# Side-chain preferences of a nanobody modelled against an HPF/RaiA family protein

The nanobody covers the exposed β-sheet of an HPF/RaiA family ribosome-associated protein from Bacteroidota, along with neighbouring loops and one side of a helix. On this surface, a patch of nonpolar side chains lies among lysines, arginines and several acidic residues.

Target sequence: MKIQFNTDNNIKGSEKFREPLITMLSEELSRFSDKISRLEVFLTDETGKKNGQMDKRCVLEARIAGRQPVAVKSKADTIHKAVDVAVDKLKNSLTTKLDRRKNHVKKSES

Starting nanobody: QWQLVESGGGLVQAGGSLRLSCTASGRTSSDDYVGWYRQTAGNEREWVAFIHDDGGTVYADSVKGRFTISRDNAKNTVYLQMNSLKPEDTAVYYCARLADDETTGLSELYWGQGTPVTVSS

Predicted starting complex, target first:
């Protein structure tokens, strides 16, 4: 699974910043690593908001061979929290869309 | 039912400019995130630019300094201003909107039909 970071000008894209996040994303998504060819990570910081709680934004886009990409969004007070929230959402979405035999009965809709 | 409608593609000389538009009809949300992707023949669709609900932007390295994404929430429209175009920018450009699905509570990525851009040398 290849992980790529895309950040705005308000977030420095140094390797020190990225390494802990890459490790965490790889661990959290390890059971899907055979299905995900590439993970795009989008990070922005809405710095300058006076009342701007939850000013960090994350989008995760998982590219899956032969399927439509799966994406989620989150916001939080810190970059690490935003990524944590997004990865939990992504795991839930991937479970629903890829591991249907375990969740098929729970998600019956027509 | 809402739809994404792209416009502004076409043929342009290298060094020229184009402005793509993506308008959502029907449902609107300021919380939606919008991105532009592009796809060349025989290749996977690749991300170009992304704008968050509060206006934060992220660009692919190949377009930084040349492309600008912006949004007008009153018109439910997102723009991609493409300057200093190069032949390698030739692709079909897709608008994508990341919105929460009200039924599941999960985020879903919705696509437009694509607008072709050709940059001639």
């Amino acid at each position: 699974m290849k992980i790529q970071f895309n950040t705005d000008n308000n977030i420095k894209g140094s390797e020190k910043f990225r390494e802990p996040l890459i490790t965490m994303l790889s661990e959290e998504l390890s059971r899907f690593s055979d299905k995900i060819s590439r993970l795009e990570v989008f990070l922005t910081d809405e710095t300058g908001k006076k009342n701007g709680q939850m000013d960090k934004r994350c989008v995760l886009e998982a590219r899956i061979a032969g399927r439509q990409p799966v994406a989620v969004k989150s916001k939080a007070d810190t970059i690490h929290k935003a990524v944590d929230v997004a990865v939990d959402k992504l795991k839930n979405s991937l479970t629903t869309k890829l591991d249907r035999r375990k969740n098929h009965v729970k998600k019956s809709e027509s | 039912q809402w739809q994404l409608v792209e416009s502004g593609g076409g043929l342009v000389q290298a060094g020229g400019s184009l402005r793509l538009s993506c308008t959502a009809s029907g449902r609107t949300s300021s919380d939606d995130y919008v991105g532009w992707y592009r796809q060349t023949a025989g290749n996977e669709r690749e991300w170009v630019a992304f704008i968050h609900d509060d206006g934060g932007t992220v660009y692919a390295d190949s377009v930084k300094g040349r492309f600008t994404i912006s949004r007008d929430n009153a018109k439910n429209t997102v723009y991609l201003q493409m300057n200093s175009l190069k032949p390698e920018d030739t692709a079909v450009y897709y608008c994508a909107r990341l919105a929460d699905d009200e039924t599941t509570g999960l985020s879903e990525l919705y696509w437009g039909q694509g607008t072709p851009v050709t940059v001639s040398s």

Numbering runs sequentially along each chain and follows no antibody scheme. Every structure and outcome here reflects a computed picture of the interface rather than an experiment. Each mutant is made from, and compared with, the best nanobody so far, called the incumbent.

## 1. Asp31Phe and Gly55Asn

The pair Asp31Phe and Gly55Asn comes out about level with the starting design, which remains the incumbent. In CDR1, Asp31 makes a backbone hydrogen bond to target Lys73, while Gly55 in CDR2 only grazes target Glu46. Neither replacement keeps a steady contact, suggesting that these interactions contribute little.

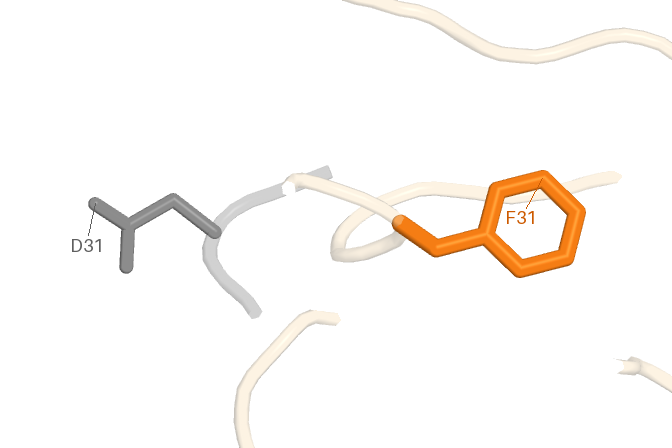
Asp31Phe, with the old binder laid onto the new pose, the old side chain gray and the new one orange; target residues, blue in close-ups, are too distant to be drawn here. Here and below, any dashes link polar atoms that lie close in one sampled model; the text follows the consensus of the predictions, so the two can differ.

## 2. Leu98Arg

Leu98Arg falls far behind in the prediction. The CDR3 leucine rests against target Val59, Ala71, Val72 and Lys73, whereas the mutant cannot be placed reliably on the target. Arginine probably suffers from bringing a long, positively charged side chain into a largely nonpolar site beside a lysine.

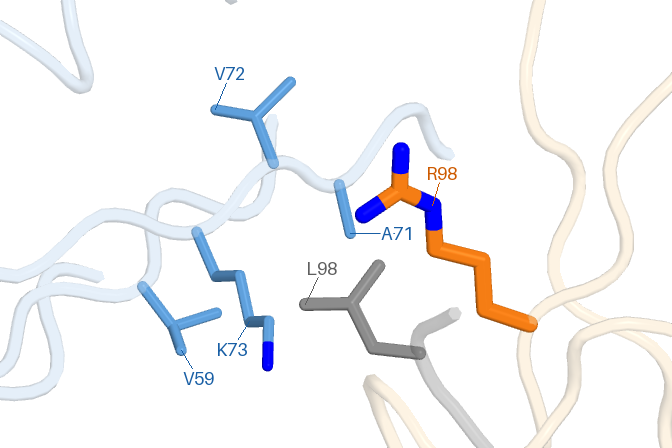
Leu98Arg with target Val59, Ala71, Val72 and Lys73.

## 3. Ser107Val

With Ser107Val, the design comes out far behind. Ser107, in CDR3, lies against target Val72 and hydrogen-bonds to the backbone of target Lys73. The mutant's binding geometry is uncertain, but valine has no hydroxyl, so the loss of that polar anchor is a plausible cause.

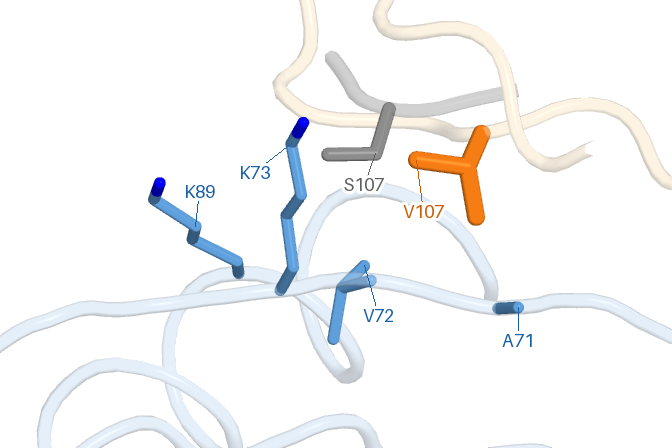
Ser107Val beside target Ala71, Val72, Lys73 and Lys89.

## 4. Leu109Met

The prediction scarcely separates Leu109Met from the incumbent, and leucine stays. Both side chains sit against target Ala71 from CDR3. This small nonpolar contact appears to be served equally by a branched or an unbranched chain of similar size.

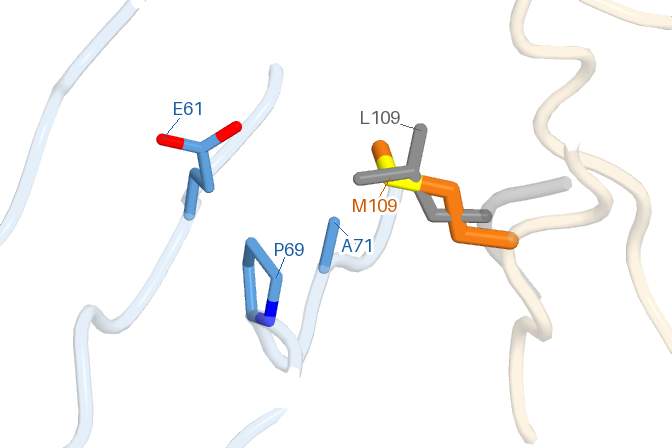
Leu109Met with target Glu61, Pro69 and Ala71.

## 5. Thr57Asn

Thr57Asn finishes roughly even and is not retained. The CDR2 threonine brushes target Asp8 and Thr44, and asparagine keeps only the faint contact with Asp8. Exchanging small polar residues presumably matters little where the chains hardly meet.

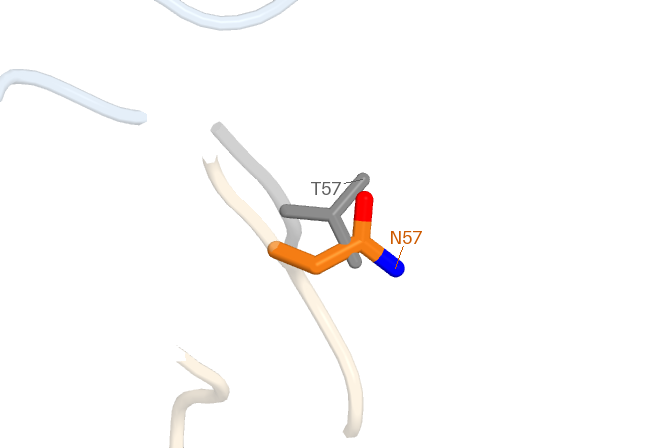
Thr57Asn, with no target residue near enough to be drawn.

## 6. Leu98Phe

Leu98Phe comes out behind the incumbent. Leucine's fit against target Val59, Ala71, Val72 and Lys73 gives way to a complex with no dependable arrangement. Phenylalanine preserves the nonpolar character, so the likely difficulty is shape: a broad, rigid ring may not settle where the smaller aliphatic group does.

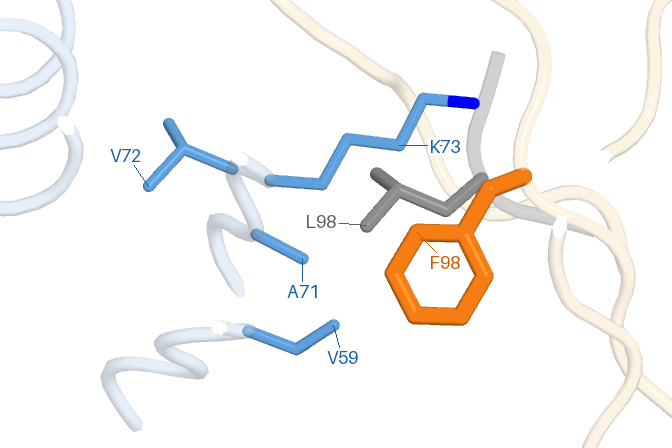
Leu98Phe among target Val59, Ala71, Val72 and Lys73.

## 7. Gly56Asp and Leu109Val

Together, Gly56Asp and Leu109Val put the design behind in the prediction. In the incumbent, the backbone of CDR2 Gly56 hydrogen-bonds to target Glu46, and Leu109 touches target Ala71; the mutant's contacts are too uncertain to assign. Aspartate might repel the glutamate, and the shorter valine might miss the alanine, but the two effects cannot be separated.

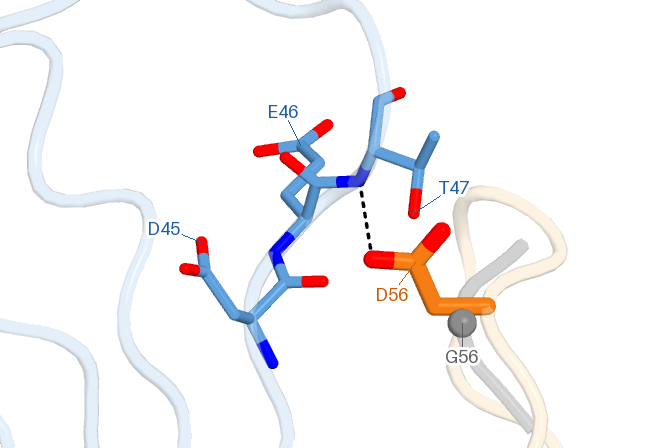
Gly56Asp near target Asp45, Glu46 and Thr47.

## 8. Leu98Asp

Leu98Asp trails the incumbent by a wide margin. No trustworthy model of the complex emerges to replace leucine's packing on the sheet. Although target Lys73 offers an opposite charge nearby, aspartate removes hydrocarbon surface and would place a carboxylate against target Val59, Ala71 and Val72, where shedding its water is probably costly.

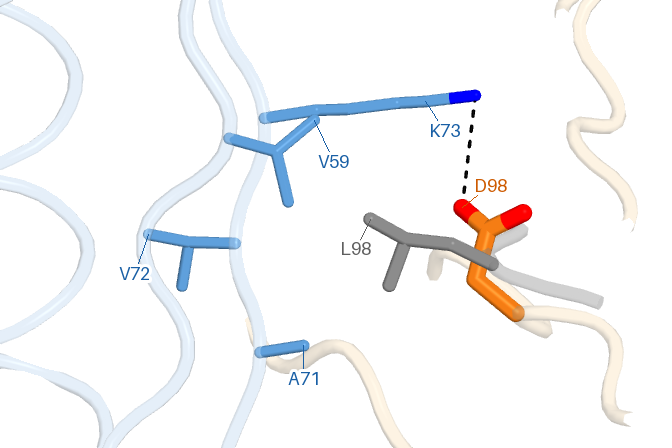
Leu98Asp with target Val59, Ala71, Val72 and Lys73.

## 9. Gly56Arg

Gly56Arg comes out about level, leaving the incumbent in place. Arginine leans on target Glu46 in place of glycine's backbone hydrogen bond, but also approaches the like charge of target Arg57. Elsewhere, binder Asp31 gains a salt bridge to target Lys75, while binder Glu44 loses one to target Arg63 and hydrogen bonds from binder Tyr33 and His52 disappear. Gains and losses may roughly cancel.

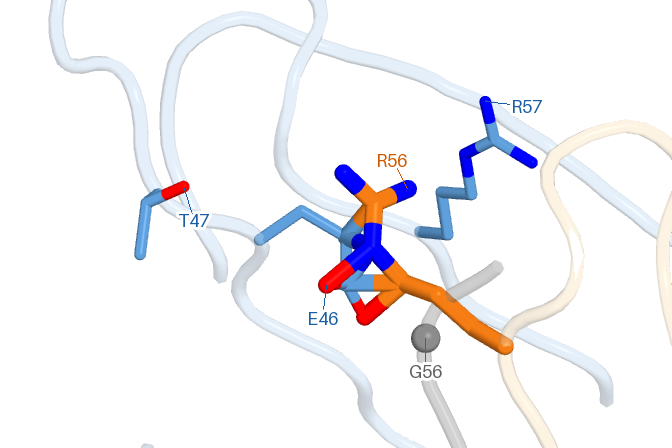
Gly56Arg beside target Glu46, Thr47 and Arg57.

## 10. Ser107Asp

Ser107Asp comes out ahead in the prediction and becomes the incumbent. Aspartate preserves serine's contact with target Val72 and its hydrogen bond to the target Lys73 backbone. It also packs against Lys73 and forms a salt bridge with Lys89 on the target helix. A short carboxylate seems well suited here because it keeps the backbone anchor while pairing with a nearby positive charge. The design advances despite losing the hydrogen bond from binder Tyr33 to target Arg57.

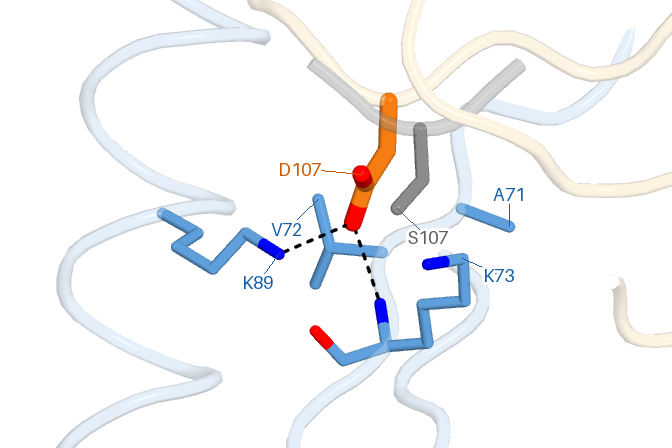
Ser107Asp with target Ala71, Val72, Lys73 and Lys89.

## 11. Tyr33Pro and His52Phe

Combining Tyr33Pro with His52Phe moves the design ahead, and both mutations are carried forward. In CDR1, proline retains tyrosine's contacts with target Val59 and Lys73. In CDR2, phenylalanine gives up histidine's hydrogen bond to target Thr44, but still lies against Thr44 and Arg57 and now reaches target Phe42 and Val59.

Nearby, binder Asp54 trades its salt bridge with target Arg57 for packing on that residue and a hydrogen bond to the target Glu46 backbone. Binder Leu98 gains a backbone hydrogen bond to target Lys73. Fuller nonpolar coverage of the sheet may explain the result, although neither mutation can be credited alone.

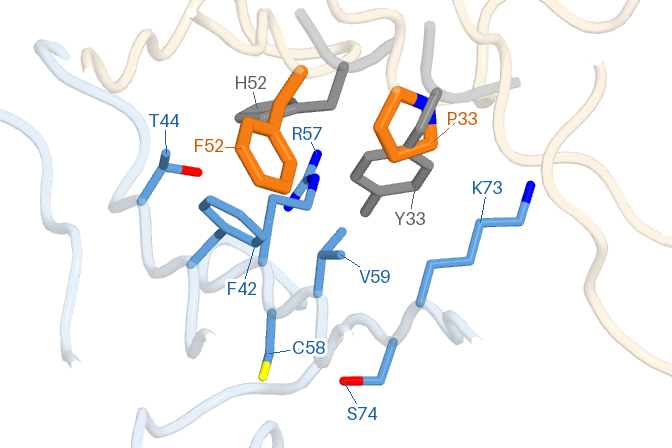
His52Phe and Tyr33Pro with target Phe42, Thr44, Arg57, Val59 and Lys73 among the residues drawn.

## 12. Pro33Phe and Glu108Phe

The mutant carrying Pro33Phe and Glu108Phe lands behind the incumbent. Phe33 keeps proline's contacts and adds target Arg57, while Phe108 in CDR3 merely rests against target Lys97, with which glutamate forms a salt bridge. Other charge pairs shift: target Lys73 exchanges binder Asp32 for Asp100, and binder Asp54 regains its bridge to target Arg57. Losing the ionic link to the helix is a reasonable explanation, but the bulk at position 33 could also contribute.

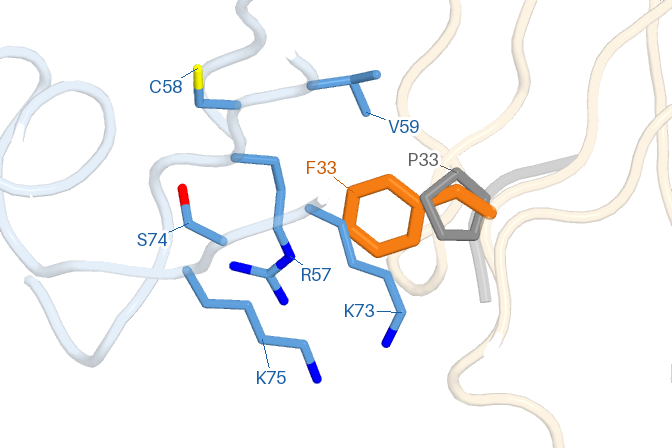
Pro33Phe with target Arg57, Cys58, Val59, Lys73, Ser74 and Lys75.

## 13. Asp107Tyr

The prediction places Asp107Tyr behind. Tyrosine still contacts target Val72 and Lys73, and it replaces the salt bridge to target Lys89 with packing and a hydrogen bond. However, the bond to the Lys73 backbone vanishes, as does binder Leu98's backbone hydrogen bond to the same residue. Tyrosine's hydroxyl probably lies too far out to act as the anchor that serine and aspartate provide.

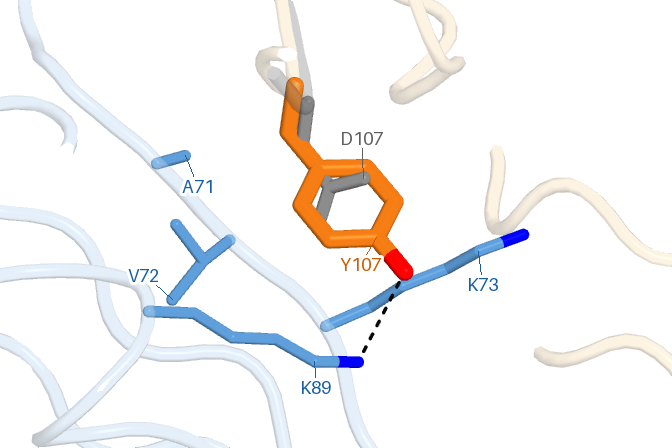
Asp107Tyr beside target Ala71, Val72, Lys73 and Lys89.

## 14. Gly56Trp

Gly56Trp roughly ties with the incumbent, so glycine remains. In this background glycine only skims target Asp8 and Thr44, whereas tryptophan spreads over both and reaches target Thr7 and Leu43. Meanwhile, binder Pro33 and Val58 lose their packing on target Val59 and Thr7, respectively, and binder Asp54 loses its hydrogen bond to target Glu46. The large ring seems to redistribute contact without a net benefit.

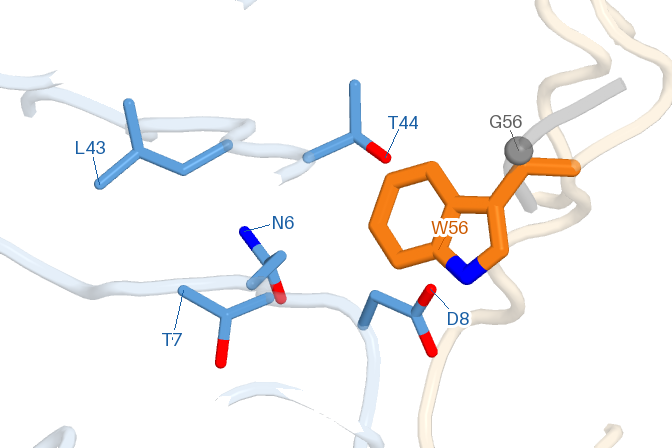
Gly56Trp with target Asn6, Thr7, Asp8, Leu43 and Thr44.

## 15. Val58Glu

Val58Glu drops behind in the prediction. The CDR2 valine nestles against target Asn6, Thr7, Asp8 and Phe42. Glutamate keeps the packing on Thr7 and hydrogen-bonds to the Asp8 backbone, but brings its charge close to that residue's carboxylate. Reduced packing and repulsion probably outweigh the new bond.

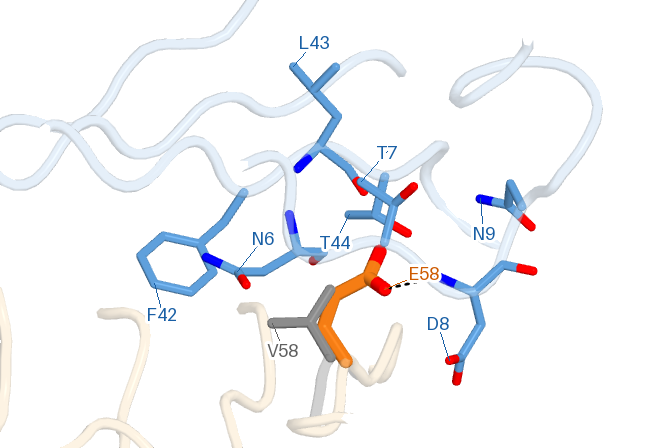
Val58Glu with target Asn6 to Asn9 and Phe42 to Thr44.

## 16. Asp54Asn

Asp54Asn comes out ahead and is retained. The CDR2 aspartate lies against target Glu46 and Arg57 and hydrogen-bonds to the Glu46 backbone. Asparagine keeps both packing contacts but bonds instead to target Thr44 and the backbone of target Asp55. Binder Asp53 gains packing on target Arg57, while binder Phe52, Val58 and Leu109 lose contact with target Phe42, Asn6 and Pro69, respectively. A neutral amide probably suits this acidic neighbourhood because it can donate hydrogen bonds and avoids charge repulsion.

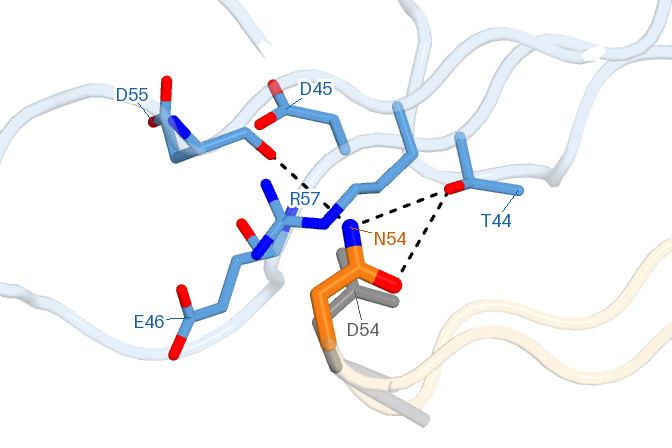
Asp54Asn among target Thr44, Asp45, Glu46, Asp55 and Arg57.

## The resulting design and what the target favors

The best design overall carries Tyr33Pro, His52Phe, Asp54Asn and Ser107Asp. It comes out far ahead of the start in the prediction, and its interface is modelled with confidence.

Final nanobody: QWQLVESGGGLVQAGGSLRLSCTASGRTSSDDPVGWYRQTAGNEREWVAFIFDNGGTVYADSVKGRFTISRDNAKNTVYLQMNSLKPEDTAVYYCARLADDETTGLDELYWGQGTPVTVSS

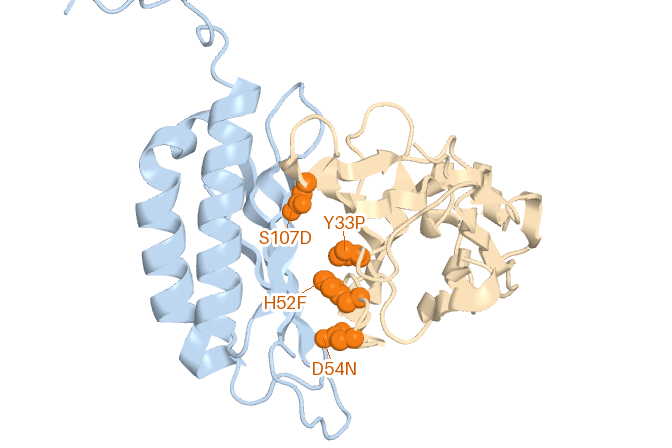
The whole final complex, with the target pale blue, the binder pale orange and the side chains that differ from the start as orange spheres.

The predictions favor a binder anchored by CDR3. Position 98 is best served by leucine against target Val59, Ala71, Val72 and Lys73, with phenylalanine faring worse and either charge far worse. Position 107 calls for a short polar side chain that bonds to the target Lys73 backbone, preferably aspartate, which also pairs with target Lys89.

Across the sheet, the preferred binder residues are nonpolar: Val58, and Pro33 with Phe52, which are supported only as a pair. Around them, binder Asp31, Asp32, Glu44, Asp53 and Glu108 form modelled salt bridges with target Lys75, Lys73, Arg63, Arg57 and Lys97, respectively, although their individual value is not isolated. Binder positions 31, 55, 56, 57 and 109 tolerate at least some substitutions without evident gain.

Negative charge is thus favored only locally. Beside the target's acidic loops, the predictions prefer asparagine to aspartate at binder position 54 and valine to glutamate at 58. They argue against placing charge in the nonpolar patch, setting carboxylates side by side, or giving up the backbone anchor at 107 for a bulkier side chain.